Fitting an antibody Fv to bacterial S-adenosylhomocysteine hydrolase

How can one binding surface accommodate a positive charge, several hydroxyl groups and exposed hydrocarbon, all close together? This site on bacterial S-adenosylhomocysteine hydrolase poses that problem: covering nonpolar side chains is generally favorable, but covering polar ones costs them their bonds to water. Every structure and binding effect described here is computed, not measured.

The target sequence is: MKNSKTLTTRVTERIARKRAKVLIREDFTDLGGYDQVGRILQALVRDGKLIKIGYGLYAKTRISTLNGSTVPAAPLPTLAKEALKRLGVSITPTRAEIDYQQGRSTQVPTGRLIGIQKRFNRKISFKEATINYELNTRQVPY

The starting Fv, which is the first working design, is: VH: EVQLVESGGGLVQPGGSLRLSCAASGFTFDAYETHWVRQAPGKGLEWVAVIDHVISESAYADSVKGRFTISADTSKNTAYLQMNSLRAEDTAVYYCARENTDSGPRLDYWGQGTLVTVSS VL: DIQMTQSPSSLSASVGDRVTITCRASQDISNYLAWYQQKPGKAPKLLIYSASTLQSGVPSRFSGSGSGTDFTLTISSLQPEDFATYYCQQSKNIPWTFGQGTKVEIK

The two are predicted to dock like this:
């Protein structure tokens, strides 16, 4: 018979098996109670295994070769777009991205402004970097 | 699956410039640090440069500081090495390589290399 | 900068032999050491990282040991496809540095 595993072990194994570099609370609803899972995720943040980038949003980590610090495993815009898609928020081009794509602007968009089709206000940040949203209900999603 | 493909090598005169490209596919490019490593004919490996896409920082070997610039266009999954003021001792095969830090830093995938020859 | 010194610089061995290559760091690098194999005209291939961890897809006849300043790559039973040059590399500090290489020739 399979021996019971601790909730911490089950959460950790779930994280290791997921290909995604960002984790959302919905990834763990079948494993345990909301508060119990939340305490485990916060412990993983304290241990440097995860970085909290927003409410209910956690990034996998890596060590930067350049400065030895623990950093998110992907750039913040990449993590944010992944999280939004899994939360059911369709991503659209921003006005700046459309202008660049169509040759009306030569400025390359930064990626920290993300076009969305429906209201979404959850703050996503790491250190000084913050994601902003442009609501574009009439744009075709990516 | 994971692939890195270098291009842009060739013959150049001393003092000239070249730009190398490293096209990546089969992985999330901006989640990994990208390195350039070179190998002079018949010689060993020499680390050249690294870019960390998450913190937007770079570092260089002393032998190339001020002459080489590593950069990337993450929308194209491509890293670049701009080489200026080239010298005969820069003659080498240039490899790009992906750094994996999960469970310890290492260069787990390498391109096939592109040859740069600096000669009159 | 951390200097990496490999020994020997070359060796000749027969298929089936046990081969040992050593690598010494000029200062403590803990276990931040990798081994690479390079065949003529080819890119290096990762064998071992973190001093002793075998890279996925690498045959189990390869093993690594050591920590601190002294490290060893062992090939337990040399095969014809193991004819190559082997490099150690420290990943503790920038700039990353490689050993001079060890050429393994098959008799």
């Amino acid at each position: 018979m399979k021996n019971s595993k601790t909730l911490t072990t089950r959460v950790t194994e779930r994280i290791a098996r997921k290909r995604a570099k960002v984790l959302i609370r919905e990834d763990f609803t079948d494993l345990g109670g909301y508060d119990q899972v939340g305490r485990i995720l916060q412990a993983l943040v304290r241990d440097g295994k995860l970085i909290k980038i927003g409410y209910g949003l956690y990034a996998k980590t890596r060590i930067s070769t350049l400065n030895g610090s623990t950093v998110p495993a992907a750039p913040l815009p990449t993590l944010a777009k992944e999280a939004l898609k899994r939360l059911g928020v369709s991503i659209t081009p921003t006005r700046a991205e459309i202008d660049y794509q169509q040759g009306r602007s030569t400025q390359v968009p930064t990626g920290r402004l993300i076009g969305i089709q429906k209201r979404f206000n959850r703050k996503i940040s790491f250190k000084e970097a913050t994601i902003n949203y442009e609501l574009n209900t009439r744009q075709v999603p990516y | 699956e994971v692939q890195l493909v270098e291009s842009g090598g060739g013959l150049v005169q001393p003092g000239g410039s070249l730009r190398l490209s490293c096209a990546a596919s089969g992985f999330t490019f901006d989640a990994y640090e990208t390195h350039w490593v070179r190998q002079a004919p018949g010689k060993g490996l020499e680390w050249v440069a690294v870019i960390d896409h998450v913190i937007s920082e770079s570092a260089y070997a002393d032998s190339v500081k001020g002459r080489f610039t590593i950069s990337a266009d993450t929308s194209k999954n491509t890293a670049y090495l701009q080489m200026n003021s080239l010298r005969a001792e820069d003659t080498a095969v240039y490899y790009c390589a992906r750094e994996n830090t999960d469970s310890g830093p290492r260069l787990d995938y390498w391109g096939q290399g592109t040859l740069v020859t600096v000669s009159s | 900068d951390i200097q990496m010194t490999q020994s020997p610089s070359s060796l000749s061995a027969s298929v089936g032999d046990r081969v040992t290559i050593t690598c010494r760091a000029s200062q403590d690098i803990s276990n931040y050491l990798a081994w690479y194999q390079q065949k003529p005209g080819k890119a290096p291939k990762l064998l071992i990282y973190s001093a002793s961890t075998l890279q996925s897809g690498v045959p189990s006849r390869f093993s690594g040991s050591g920590s601190g300043t002294d490290f060893t790559l062992t090939i337990s039973s040399l095969q014809p496809e193991d004819f190559a040059t082997y490099y150690c590399q420290q990943s503790k500090n920038i700039p990353w540095t490689f050993g001079q290489g060890t050429k393994v020739e098959i008799k």

HC and LC mark the antibody's heavy and light chains, and residues without either prefix belong to the target. Numbering is sequential along each chain, not by an antibody scheme.

What does HC Ile55Phe do in CDR-H2? It is predicted to destabilize the complex. The isoleucine rests against Leu66 and Val71. A rigid ring may fit that spot less well, but the variant has no reliable structure to confirm this.

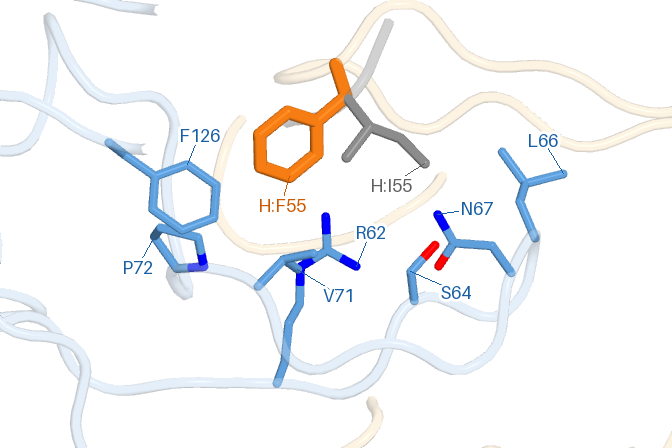
HC Ile55Phe overlaid on the earlier pose near Leu66 and Val71, with the old side chain gray, the new one orange and target residues blue. Here and below, any dashes link polar atoms that lie close in one sampled model; some don't hold up in repeat predictions, and the text doesn't count them.

How does HC Val54Ser fare next door? Predicted affinity is lower. The valine touches Arg62, Val71, Ala74 and Pro75. Serine's placement is uncertain, but a small polar group probably covers this largely nonpolar patch poorly.

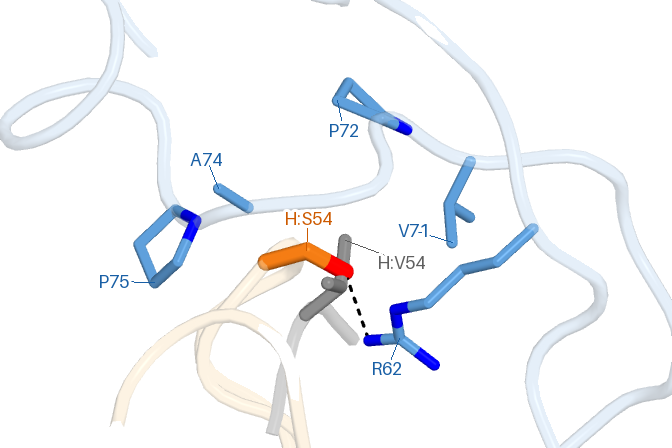
HC Val54Ser beside Arg62, Val71, Ala74 and Pro75.

What about HC Asp30Asn/Glu33Asp/Ala59Phe, spanning CDR-H1 and CDR-H2? This design comes out behind in the prediction. HC Asp30 lies against Pro75 and hydrogen-bonds to Thr78, HC Glu33 forms a salt bridge with Arg62 and hydrogen-bonds to Thr65, and HC Ala59 grazes Leu66. The new contacts are unresolved, and no single substitution can be blamed.

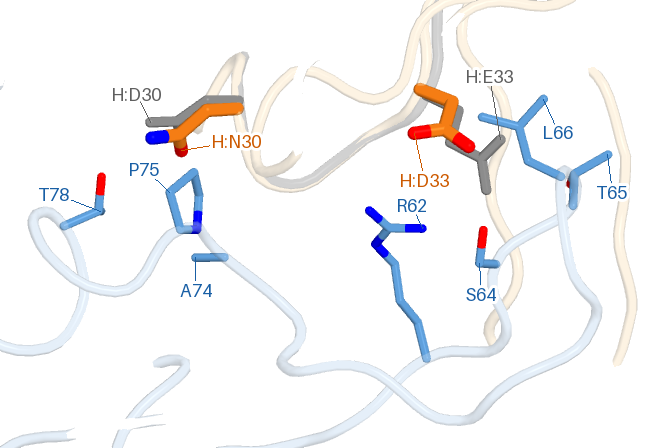
HC Asp30Asn/Glu33Asp overlaid on the earlier pose near Arg62, Thr65, Pro75 and Thr78.

What happens with HC Ile55Leu? It is predicted to be tolerated, without gain, so isoleucine stays. Leucine cannot be placed with confidence, though its similar size and aliphatic character may suit Leu66 and Val71 better than phenylalanine does.

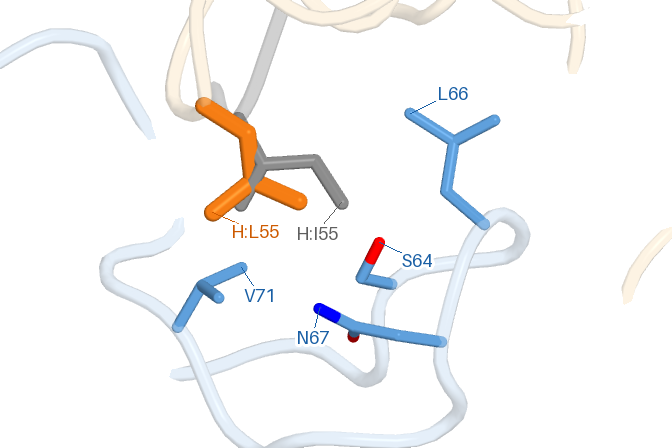
HC Ile55Leu near Leu66 and Val71.

How does HC Asp52Glu/Ala59Met/Glu99Ile, in CDR-H2 and CDR-H3, compare? Predicted affinity is about the same, and the design is set aside. HC Glu52 keeps the aspartate's salt bridge to Arg62 and contact with Leu66, but the Ser64 hydrogen bond passes to HC Glu33. The methionine reaches Leu66, while HC Ile55 loses it. HC Ile99 replaces a hydrogen bond to Thr65 with packing. Gains and losses may cancel.

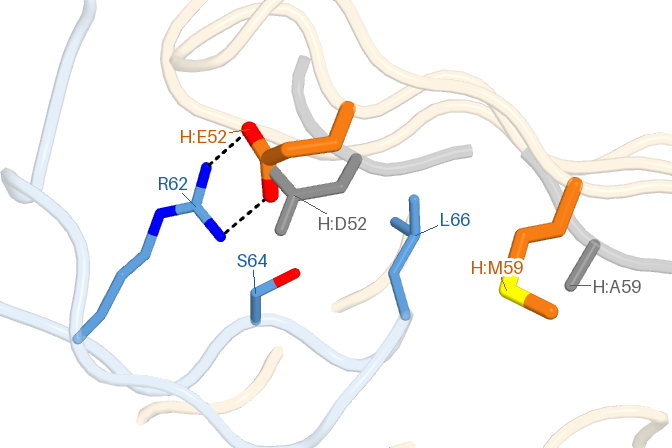
HC Asp52Glu/Ala59Met with Arg62, Ser64 and Leu66.

What is the effect of HC Thr101Ser in CDR-H3? It comes out level in the prediction and is not kept. Threonine only brushes Arg62, Ile63 and Thr65, and serine brushes Thr65 alone. HC Glu33 loses its hydrogen bond to the Thr65 backbone at no apparent cost.

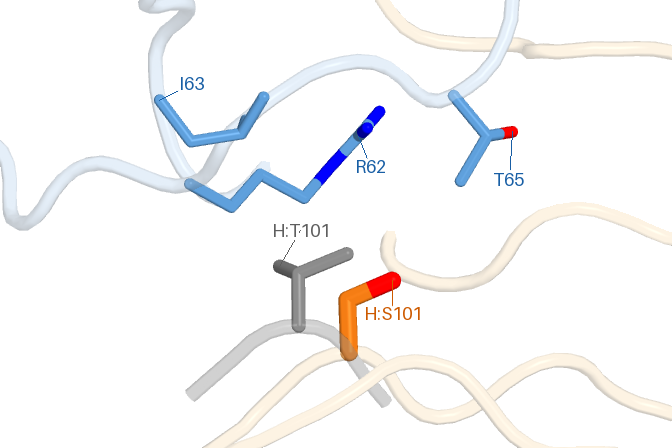
HC Thr101Ser near Arg62, Ile63 and Thr65.

What if HC Tyr32Ser/Ala59Ser, in CDR-H1 and CDR-H2, joins LC Ile94Tyr in CDR-L3? The set is predicted to be tolerated, leaving the working design unchanged. Both serines merely skim the target. The new tyrosine keeps isoleucine's contact with Thr65, hydrogen-bonds to it and reaches Leu66. However, LC Trp96 loses Thr65 and HC Ile55 loses Leu66, perhaps offsetting the gains.

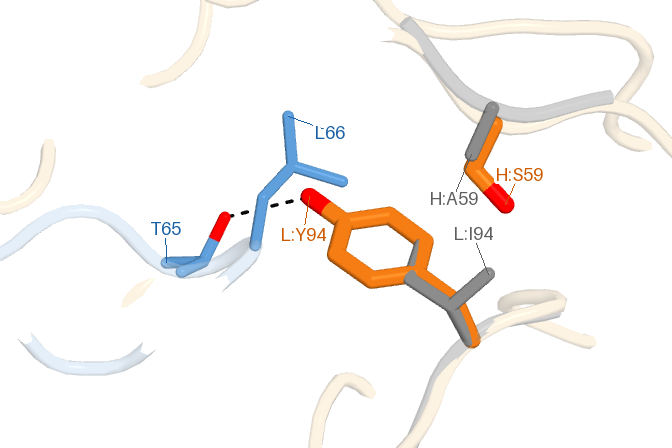
LC Ile94Tyr and HC Ala59Ser near Thr65 and Leu66, with the old binder overlaid on the new pose.

What does HC His53Tyr do in CDR-H2? It is predicted to stabilize the complex greatly, and this becomes the working design. Either ring makes only glancing contact with Pro75, so the contacts do not explain the gain.

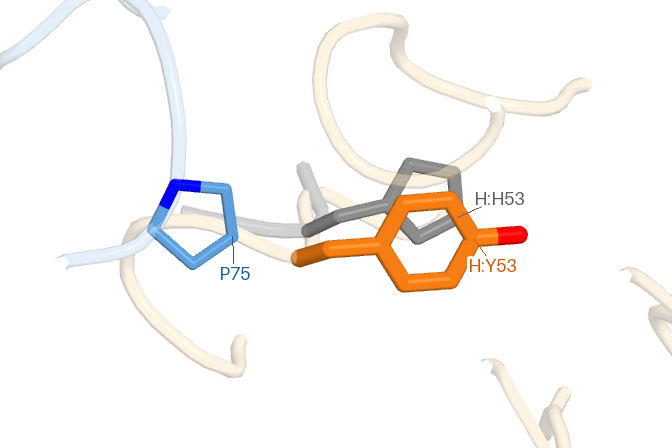
HC His53Tyr beside Pro75.

How does HC Pro105Ile fare in CDR-H3? It is expected to hurt badly. The proline has no lasting contact with the target, and the variant yields no dependable pose. Because proline restricts the backbone, it may hold this loop in a useful shape.

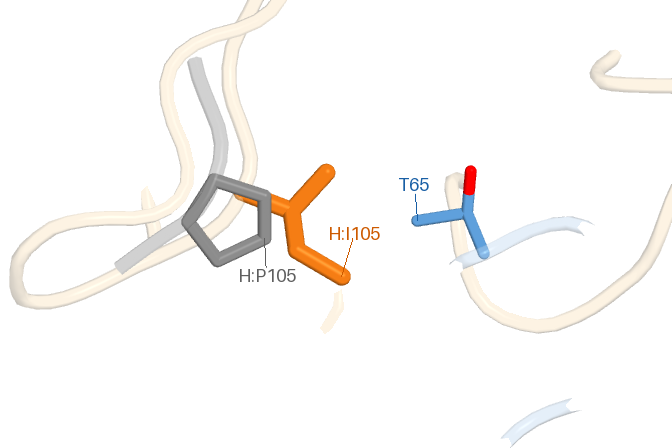
HC Pro105Ile shown with Thr65.

What comes of combining HC Ala31Met/Val54Met, in CDR-H1 and CDR-H2, with LC Ile94His? Predicted affinity is far lower. HC Ala31 sits against Ala74, HC Val54 covers its patch around Val71, and LC Ile94 meets Thr65. Long methionines might crowd these positions, but the new arrangement is uncertain and the histidine could also contribute.

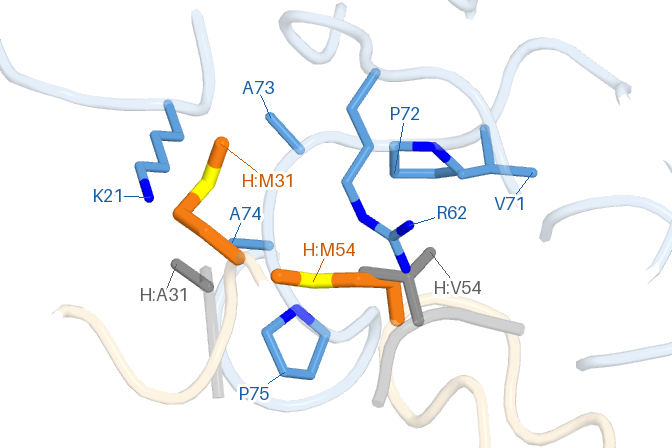
HC Ala31Met/Val54Met near Arg62, Val71, Ala74 and Pro75.

What about HC Glu33Asp/Glu99Leu/Asp102Glu, in CDR-H1 and CDR-H3? It comes out far ahead in the prediction, and all three substitutions are carried forward. The shorter HC Asp33 keeps the Arg62 salt bridge but gives up the hydrogen bond to the Thr65 backbone. HC Leu99 still lies against Thr65, without glutamate's hydrogen bond. Neither acid at HC 102 makes a steady contact.

Leucine may avoid the cost of partly burying a charge. Still, HC Asp33 appears earlier in a design that falls behind, and HC Ile99 in one that draws level, so the credit belongs to the combination.

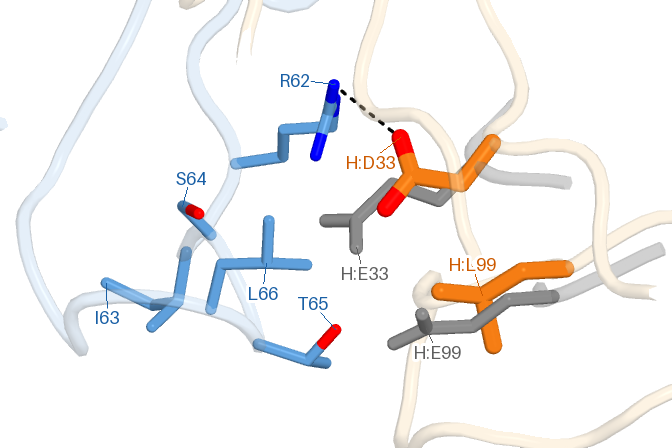
HC Glu33Asp/Glu99Leu with Arg62, Ser64 and Thr65.

What happens when HC Ser56Lys in CDR-H2 accompanies LC Ile94Leu? The pair is predicted to be advantageous and joins the working design. Neither residue at HC 56 engages the target consistently. LC Ile94 by now only grazes Thr65, whereas leucine settles against Leu66, and HC Ala31 loses Ala74. The hydrophobic leucine pairing is a plausible source of the gain, though it is not tested alone.

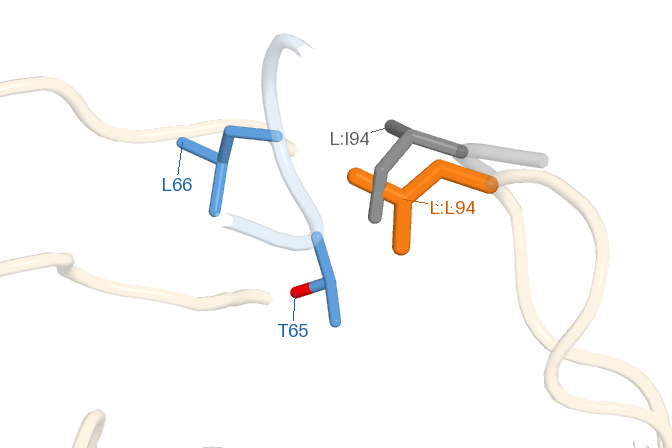
LC Ile94Leu near Thr65 and Leu66.

How does HC Asp52Met/Tyr53Leu compare? It is predicted to be severely damaging. The aspartate pairs with Arg62, hydrogen-bonds to Ser64 and touches Leu66, while the tyrosine skims Pro75. No trustworthy pose emerges. Methionine cannot replace the acid's polar bonds, and the previously beneficial tyrosine is gone too, so either loss could matter.

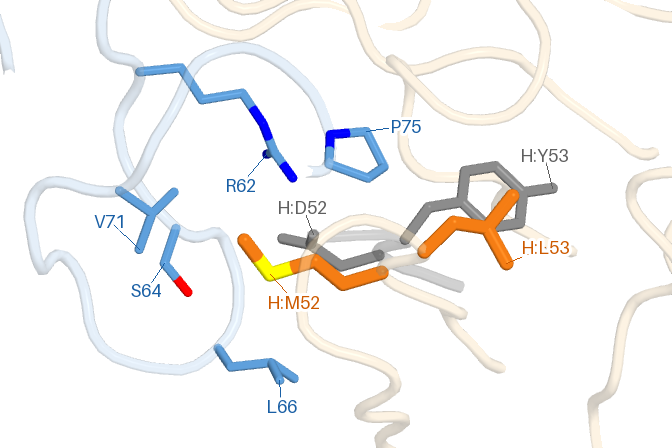
HC Asp52Met/Tyr53Leu with Arg62, Ser64, Leu66 and Pro75.

What does HC Asp30Tyr/Asp33Ser do in CDR-H1? It is predicted to destabilize the complex strongly. It removes both the acid that meets Pro75 and Thr78 and an acid that pairs with Arg62. Losing those polar interactions is a likely cause, although the replacements cannot be located reliably.

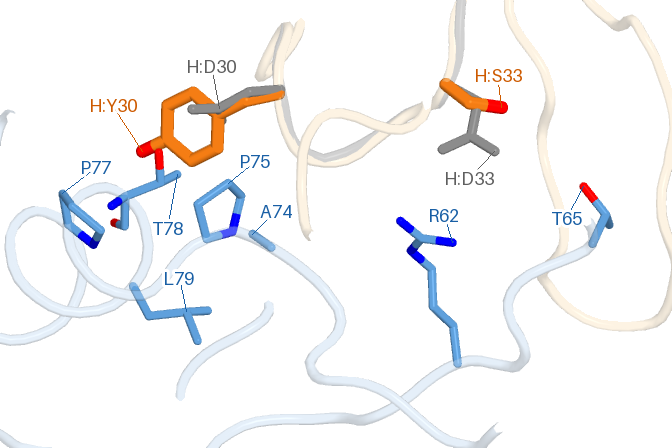
HC Asp30Tyr/Asp33Ser overlaid on the earlier pose near Arg62, Pro75 and Thr78.

What is the effect of HC Asp33Asn/Ser103Gly? It is expected to hurt. Asparagine resembles aspartate in shape but is neutral, and the Arg62 salt bridge becomes a hydrogen bond. HC Ile55 also loses Val71. HC 103 in CDR-H3 has no stable contact before or after, which points toward the lost charge, though glycine could also loosen its loop.

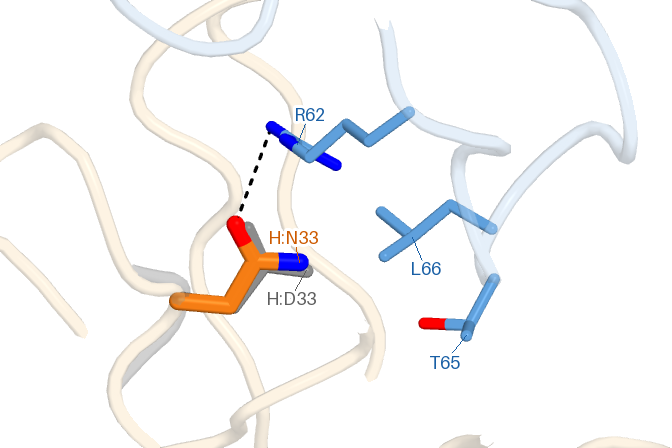
HC Asp33Asn near Arg62, Thr65 and Leu66.

How does HC Val54Trp fare? It comes out far behind in the prediction. Valine fits against Val71, Ala74 and Pro75, while the tryptophan variant has no well-defined pose. Together with the serine result, this suggests that the position needs both modest size and nonpolar character.

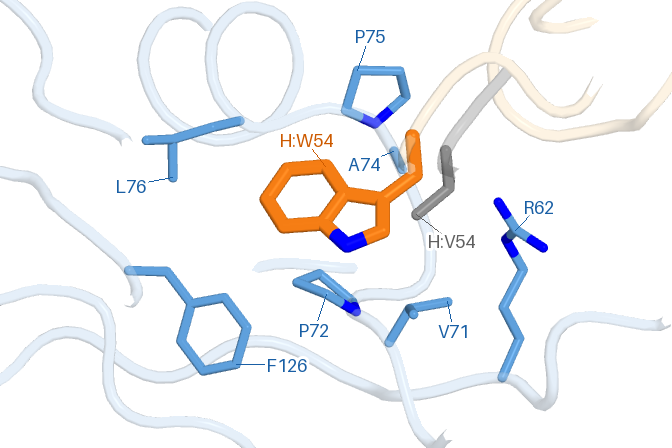
HC Val54Trp beside Val71, Ala74 and Pro75.

Which design is best overall? It carries HC Glu33Asp/His53Tyr/Ser56Lys/Glu99Leu/Asp102Glu and LC Ile94Leu. Its predicted affinity is far higher than that of the start, and its interface is modelled with confidence.

Its sequence is: VH: EVQLVESGGGLVQPGGSLRLSCAASGFTFDAYDTHWVRQAPGKGLEWVAVIDYVIKESAYADSVKGRFTISADTSKNTAYLQMNSLRAEDTAVYYCARLNTESGPRLDYWGQGTLVTVSS VL: DIQMTQSPSSLSASVGDRVTITCRASQDISNYLAWYQQKPGKAPKLLIYSASTLQSGVPSRFSGSGSGTDFTLTISSLQPEDFATYYCQQSKNLPWTFGQGTKVEIK

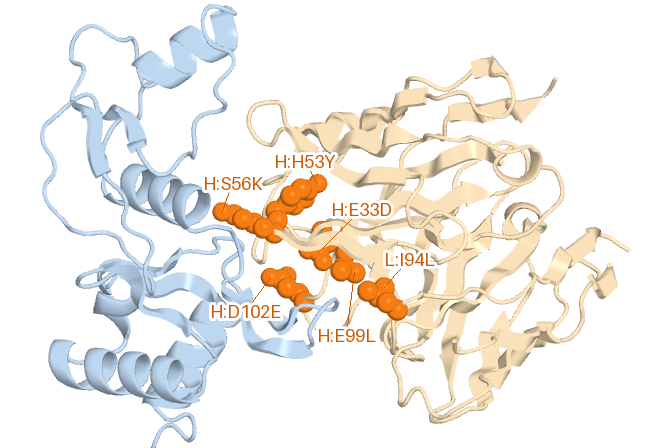
The whole final complex, with the target pale blue, the binder pale orange and side chains that differ from the start as orange spheres.

What, then, does this target want from a binder? The predictions favor acids at HC 33 and HC 52 to pair with Arg62, with HC Asp52 also hydrogen-bonding to Ser64 and HC Asp30 to Thr78. Around these they favor nonpolar packing: compact HC Val54 against Val71, Ala74 and Pro75; aliphatic HC Val50, HC Ile55 and LC Leu94 around Leu66; and HC Leu99 and LC Trp96 against Thr65. They also favor HC Tyr53 and HC Pro105, despite little or no direct contact.

The predictions argue against a polar or bulky residue at HC 54 and against phenylalanine at HC 55. Every design that neutralizes an acidic partner of Arg62 also falls behind, although that evidence comes from combined substitutions.